The target is a TonB C-terminal domain-containing protein from Pelagicoccus, and the sequence shown may be only one domain of it. The binder is a 66-residue minibinder.

Target sequence: MNKTITVLAIYTLAITGCKTTDRPKNDEGYETPNPMLKDRPSELKDVDIKPTIIRTGDPKLPIEFQGEINAVVSLIVTREGRPLKPHIDKTNYPEYNSLVLAFVDTFEFNSAKHDGNSVAVWVPVPIILSN

Starting binder sequence: QKNNKKSKITPMQIGNFWFVFAGLSEEKIKELIKKLKKAEDKSKSDEEFFEKMEEIMEKFEKEEKQ

Predicted structure:
């Protein structure tokens, strides 16, 4: 049951080197193609062309909501321009996390490019919602 | 038949980052965009801009009415 949430630390840490775990990744020859197993997502700094938002759907804020949600959501923009694995990095209103994630699922993007190919990329998206 | 009081969704790219504002007044959005564009202009990397962006957003949230 050990997870995981310390993904960010892995990126920037000056992990003291050692022969780290760059051996057996996920190269074990899956036999079933998994559509989510396209590529390991890039970081924004590593792509030639950043993704762009084409459109969003509508957030479903309750009519009586009178606050202001301020959240940062990190997500993968896939090679097809769709959001994948969104998660809340920061929010002032955690009770609305499911709503914010559902709103993000409506986003459509132009994908990132690297060396002329569409690539998946992690992006943070600041979102402010109010009625 | 659009009215001004509806939740308007404004996705906007500033630098390499996309922001999504919904339901904010036009004046608040203009002020945020101005601060964010200035911070992007002063930044030498996306990481530097992201750090400044987070500070701007946190400060904006705390000052919401000040």
């Amino acid at each position: 049951m050990n997870k995981t949430i310390t993904v960010l630390a892995i990126y920037t840490l000056a992990i003291t080197g050692c022969k780290t775990t760059d051996r057996p990744k996920n190269d074990e020859g899956y036999e079933t193609p998994n559509p989510m197993l396209k590529d390991r997502p890039s970081e924004l700094k590593d792509v030639d062309i950043k993704p762009t938002i084409i459109r969003t759907g509508d957030p479903k804020l309750p009519i009586e909501f009178q606050g202001e949600i301020n959240a940062v959501v990190s997500l993968i923009v896939t090679r097809e321009g769709r959001p994948l694995k969104p998660h809340i990095d920061k929010t002032n209103y955690p009770e609305y996390n499911s709503l914010v994630l559902a709103f993000v699922d409506t986003f459509e993007f132009n994908s990132a490019k690297h060396d002329g190919n569409s690539v998946a990329v992690w992006v943070p998206v600041p979102i402010i919602l109010s009625n | 038949q659009k009215n001004n009081k509806k939740s308007k969704i404004t996705p906007m790219q500033i630098g390499n980052f996309w922001f999504v504002f919904a339901g904010l007044s036009e004046e608040k959005i203009k002020e945020l965009i101005k601060k964010l564009k200035k911070a992007e202009d002063k930044s030498k990397s996306d990481e530097e801009f992201f750090e400044k962006m987070e500070e701007i957003m946190e400060k904006f949230e705390k000052e919401e009415k000040q």

The site centres on a target strand running from Pro124 to Ser130, with which the binder's second strand pairs through backbone hydrogen bonds. Target Ile53, Phe103 and Phe107 add hydrophobic surface, and Asn70 and Asn92 form a polar patch facing the binder's second helix. All structures and effects described here are computed rather than measured. Each variant is built on, and compared with, the best design so far, called the incumbent.

## Variant 1: D46G

Consider D46G, which is predicted to worsen binding. Binder Asp46 lies in the second helix and has no persistent contact with the target, yet with glycine there the complex cannot be modelled reliably. Lost contacts do not explain this, though the flexibility of glycine may destabilise the helix.

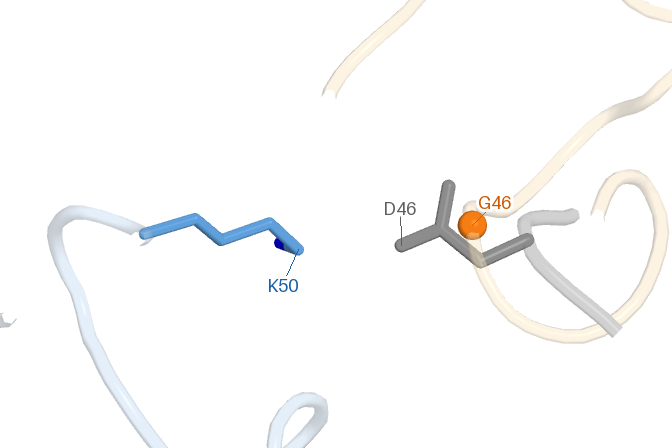
D46G near target Lys50, with the old side chain in gray, the new one in orange and target residues in blue, as in all close-ups. Dashes in these pictures mark polar contacts in a single prediction; the discussion ignores those that don't recur across predictions.

## Variant 2: F19K

In a word, predicted binding with F19K is worse. Binder Phe19, in the second strand, rests against target Pro126, whereas the lysine variant finds no dependable placement. Aromatic rings stack well on proline, and a flexible, charged chain is probably a poor substitute.

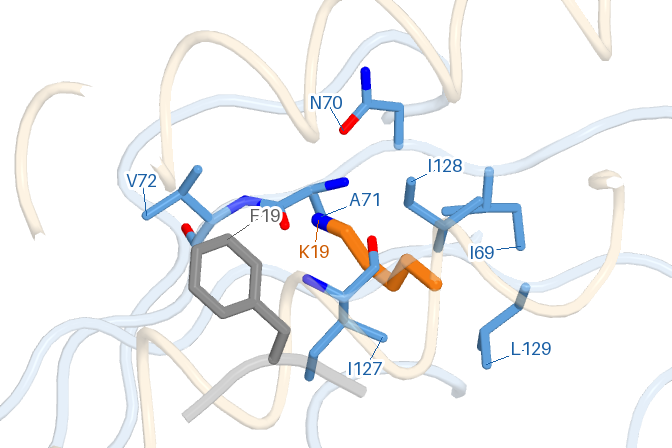
F19K overlaid on the earlier design's pose, with target Ile69 to Val72 and Ile127 to Leu129.

## Variant 3: W18Y/F19V

Introducing W18Y/F19V brings a decline in predicted binding. Binder Trp18, also in the second strand, lies against target Thr52 and Ile53 and hydrogen bonds to the backbone of Pro51, while binder Phe19 covers target Pro126. Both replacements are smaller and may leave these surfaces underfilled, but the variant's position is uncertain and neither change can be singled out.

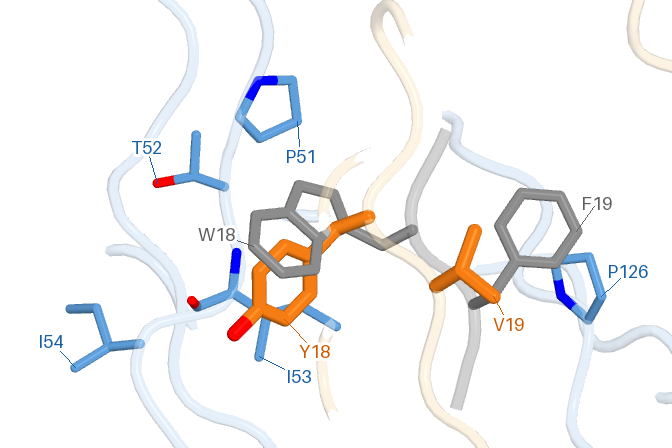
W18Y/F19V overlaid on the earlier design's pose, with target Pro51 to Ile54 and Pro126.

## Variant 4: N3F

N3F is expected to strengthen binding greatly. Binder Asn3, in the N-terminal loop, makes no lasting contact, whereas Phe3 settles against target Lys60, Leu61 and Pro62. The ring plausibly anchors a loose tail on the nonpolar parts of that target loop. Binder Lys28 also gains a salt bridge with target Glu68. This variant becomes the incumbent.

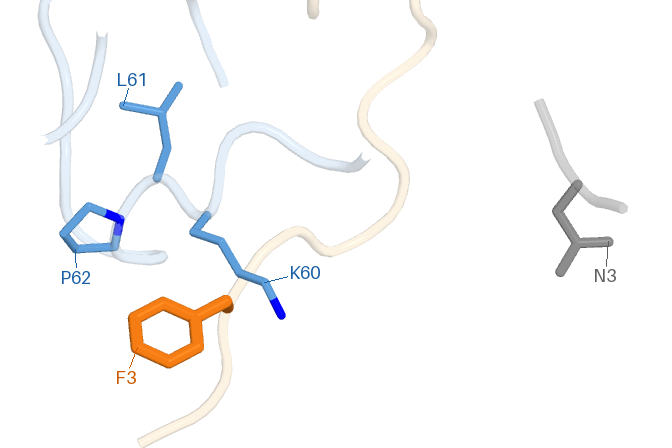
N3F with target Lys60, Leu61 and Pro62, the old binder overlaid on the new pose.

## Variant 5: F3P/V20Y

The pair F3P/V20Y worsens predicted binding sharply. It removes the binder's Phe3 ring from target Lys60 to Pro62. It also enlarges binder Val20, a second-strand residue that fits against target Phe103 and Phe107 and forms backbone hydrogen bonds with Pro126 and Ile128. No reliable complex emerges, and either the lost anchor or crowding by tyrosine could be responsible. The incumbent stands.

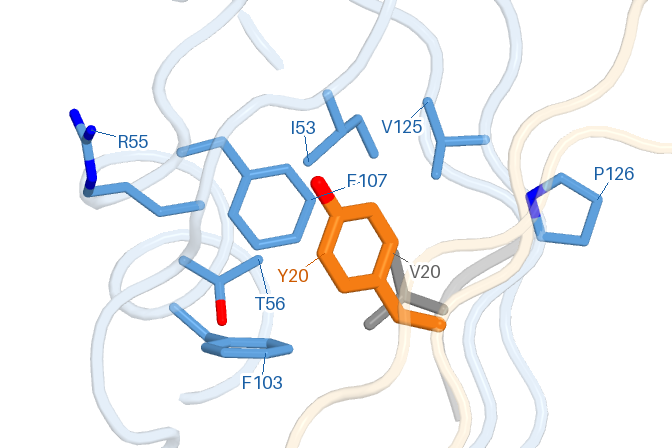
V20Y overlaid on the earlier design's pose, with target residues including Phe103, Phe107 and Pro126.

## Variant 6: N16D/E64N

For N16D/E64N, the prediction is better binding. Binder loop residue 16 touches target Lys50 both before and after, and a negative charge may suit that lysine, although no salt bridge appears. Glu64, in the binder's second helix, has no stable contact in the incumbent, while Asn64 grazes target Glu68. Removing an acid near that glutamate may ease repulsion. The two contributions cannot be separated, and both changes carry forward.

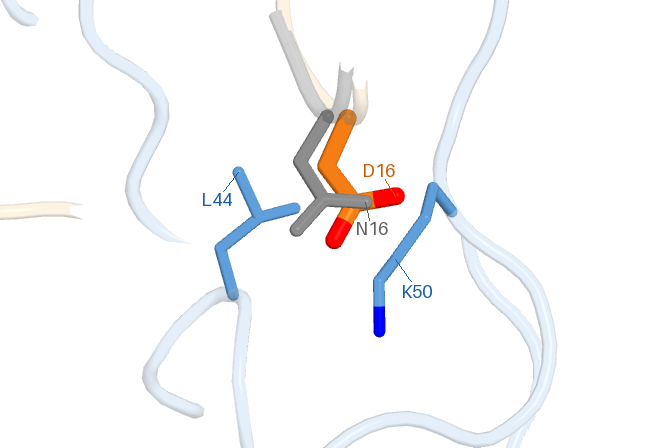
N16D with target Leu44 and Lys50.

## Variant 7: F17R

Introducing F17R produces a large decline in predicted binding. Binder Phe17, in the second strand, contacts target Leu44 and Pro124, and with arginine the binder has no well-defined position. These nonpolar partners probably offer nothing to compensate for burying a charge. The change is dropped.

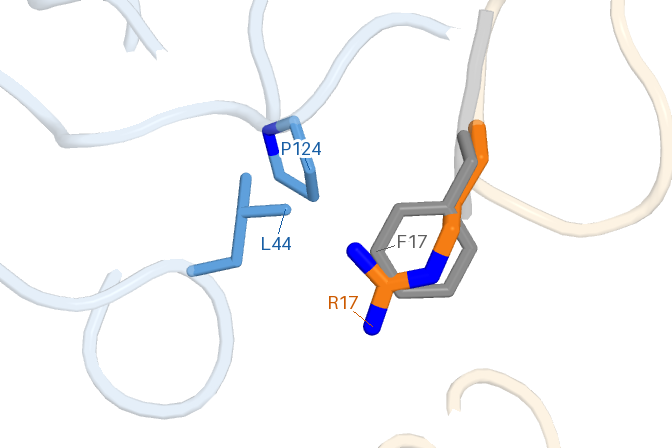
F17R with target Leu44 and Pro124.

## Variant 8: F19M/M53K

F19M/M53K is expected to weaken binding severely. Binder Phe19 and Met53, the latter in the second helix, both lean on target Pro126, and the variant cannot be placed with confidence. Losing the ring while adding a charge may break up this hydrophobic cluster, though the share of each change is unknown.

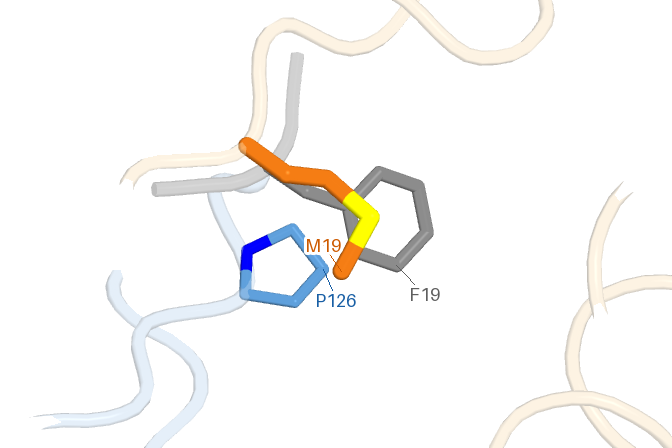
F19M overlaid on the earlier design's pose, with target Pro126.

## Variant 9: P11G/E58D

Consider P11G/E58D, which makes predicted binding far worse. Pro11, in the binder's first strand, contacts target Ile53, and glycine loses that contact. In the second helix, Asp58 keeps the salt bridge that Glu58 makes with target Lys90 and adds a hydrogen bond to Asn70. Elsewhere, binder Phe50 gains target Val72 while binder Phe17 loses target Leu44. The lost nonpolar contacts and a looser backbone may outweigh the gains, but neither change is tested alone.

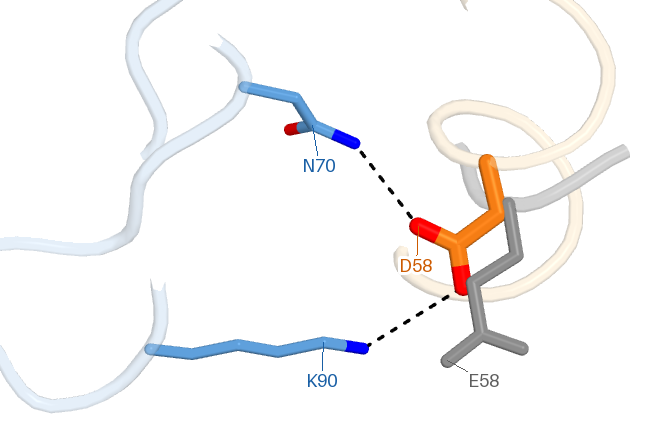
E58D with target Asn70 and Lys90.

## Variant 10: F19V

In short, predicted binding with F19V is much worse. With valine in place of the binder ring that covers target Pro126, no trustworthy complex is obtained. Valine is hydrophobic and favors strands, so those properties appear insufficient. Together with the lysine and methionine variants, this suggests a need for a broad aromatic face.

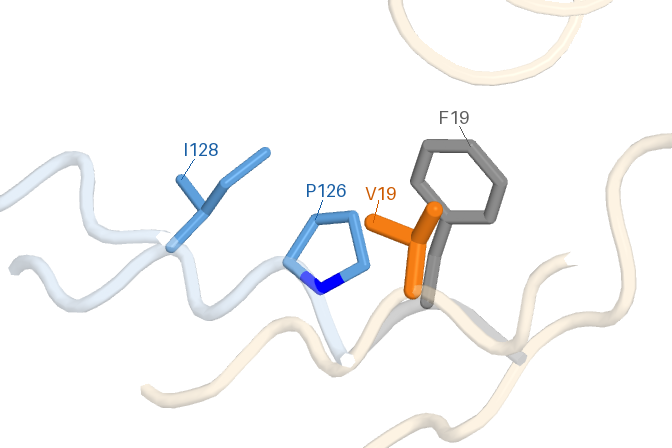
F19V with target Pro126 and Ile128.

## Variant 11: D16F/V20K

Introducing D16F/V20K leads to a steep fall in predicted binding. The binder loses the acid beside target Lys50, and a lysine replaces the valine that meets target Phe103 and Phe107. The resulting arrangement is unresolved. As with V20Y, a larger, more polar residue may not fit this hydrophobic spot, but both variants carry a second change.

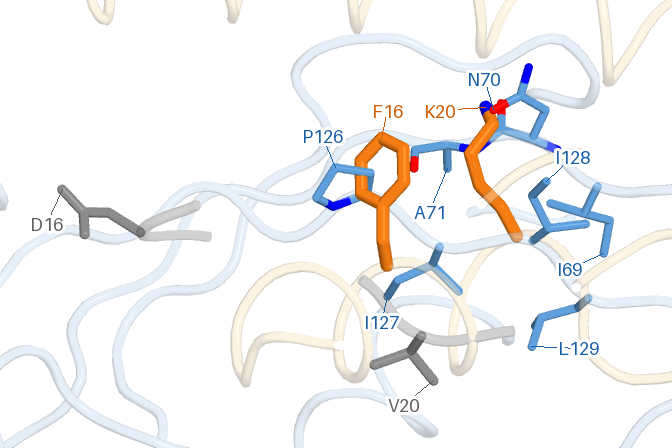
V20K and D16F overlaid on the earlier design's pose, with target Ile69 to Ala71 and Pro126 to Leu129.

## Variant 12: S7L/D46N

S7L/D46N is expected to strengthen binding. Ser7, in the binder's N-terminal loop, touches only target Pro59, whereas Leu7 also reaches Leu61 and Asn131. Binder Phe3 renews its contact with target Leu61, and residue 46 remains away from the target. The wider nonpolar coverage by leucine is the likelier explanation, although it is not isolated. Both changes enter the incumbent.

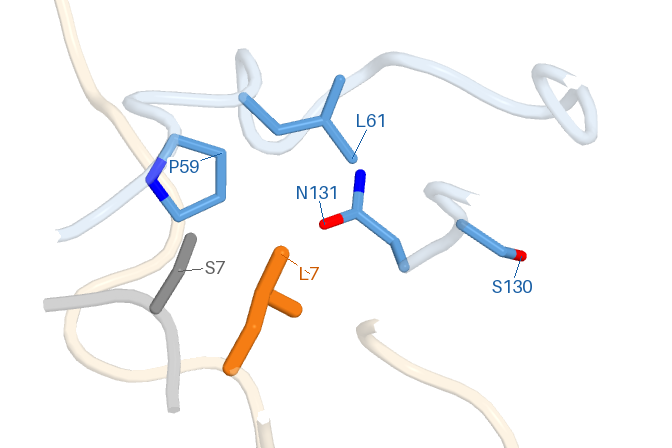
S7L with target Pro59, Leu61, Ser130 and Asn131.

## Variant 13: K6Y

The change K6Y leaves predicted binding about the same. Neither lysine nor tyrosine at this binder loop position engages the target consistently, and a contact gained between binder Ile9 and target Pro59 brings no clear benefit. An aromatic residue in the tail seems to help only where it has a surface to meet. Lys6 is retained.

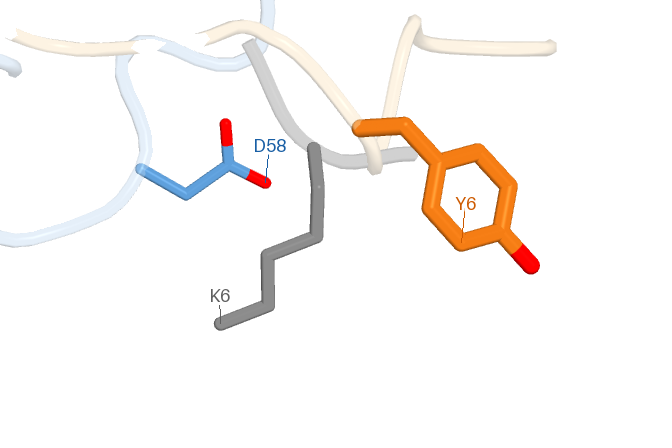
K6Y near target Asp58.

## Variant 14: K2S

The predicted effect of K2S is, in a word, neutral. Both residues, near the tip of the binder's tail, make a backbone hydrogen bond with target Ile63. A main-chain interaction is presumably indifferent to this swap, and the incumbent stays.

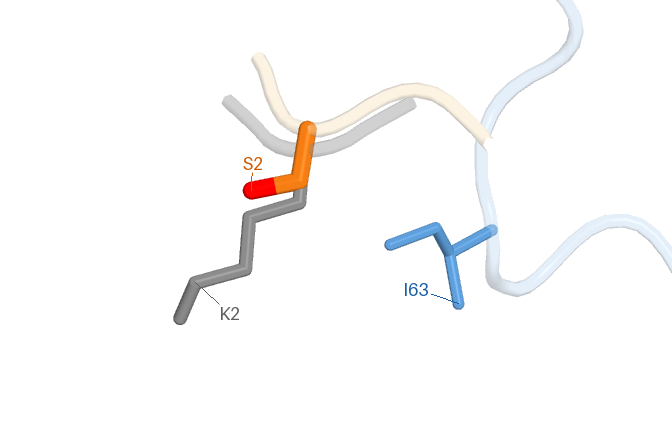
K2S with target Ile63.

## Variant 15: M53I/K65N

Introducing M53I/K65N improves predicted binding. In the binder's second helix, Ile53 only brushes the target Pro126 on which Met53 rests. Near the C-terminus, Asn65 lightly touches target Gly67, Glu68 and Asn92, where Lys65 has no regular partner. Binder Ile9 gains contact with target Pro59, and binder Met57 gains a backbone hydrogen bond to target Asn70. The changed residues' own contacts explain little, so the helix may simply seat better. Both changes carry forward.

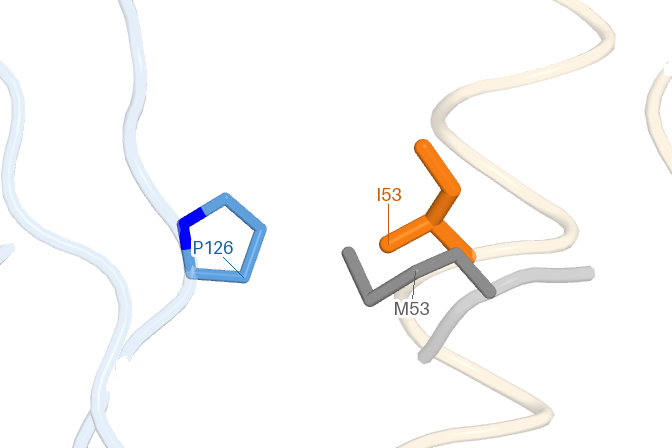
M53I with target Pro126.

## Variant 16: K2E

K2E is expected to leave binding essentially unchanged. The backbone hydrogen bond from binder residue 2 to target Ile63 survives the charge reversal. As with serine, the side chain appears to matter little, and Lys2 is kept.

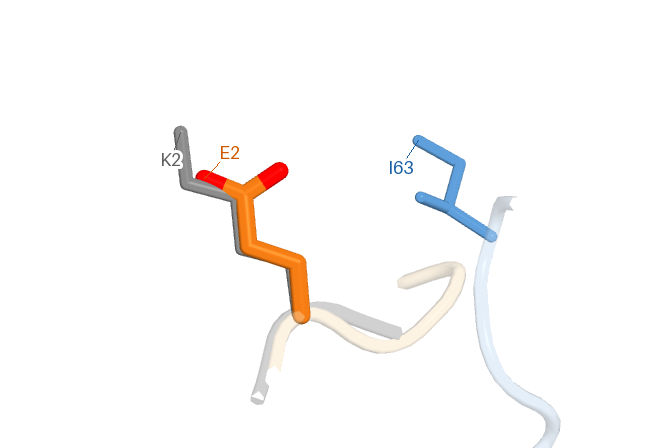
K2E with target Ile63.

## What the target favors

The best design overall is variant 15, which carries N3F/S7L/N16D/D46N/M53I/E64N/K65N. Its interface is modelled with confidence, and its predicted binding is far better than that of the starting design.

Final binder sequence: QKFNKKLKITPMQIGDFWFVFAGLSEEKIKELIKKLKKAEDKSKSNEEFFEKIEEIMEKFEKENNQ

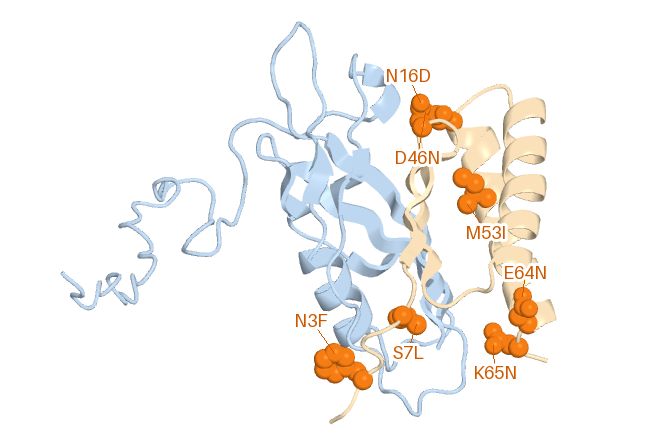
The final complex, with the target in pale blue, the binder in pale orange and side chains that differ from the start as orange spheres.

The predictions favor an intact second strand in the binder, paired with the target backbone through Val20 and Ala22. Its aromatic residues suit the surrounding surface: Phe17 meets target Leu44 and Pro124, Phe19 meets Pro126, and Trp18 meets Thr52 and Ile53. The evidence is strongest for the two phenylalanines, which are each changed alone. A compact hydrophobic residue appears to suit binder position 20, against target Phe103 and Phe107.

The predictions also favor nonpolar anchors in the binder's tail, chiefly Phe3 and probably Leu7, against the target loop around Leu61. Binder positions 2 and 6 tolerate the substitutions tried. At the margins, an acid near target Lys50 and neutral polar residues near Glu68 accompany gains, though only in paired changes. The features to avoid are charged or smaller replacements for the strand's aromatic rings, glycine at binder position 46, and probably also glycine at 11 or a bulky, polar side chain at 20.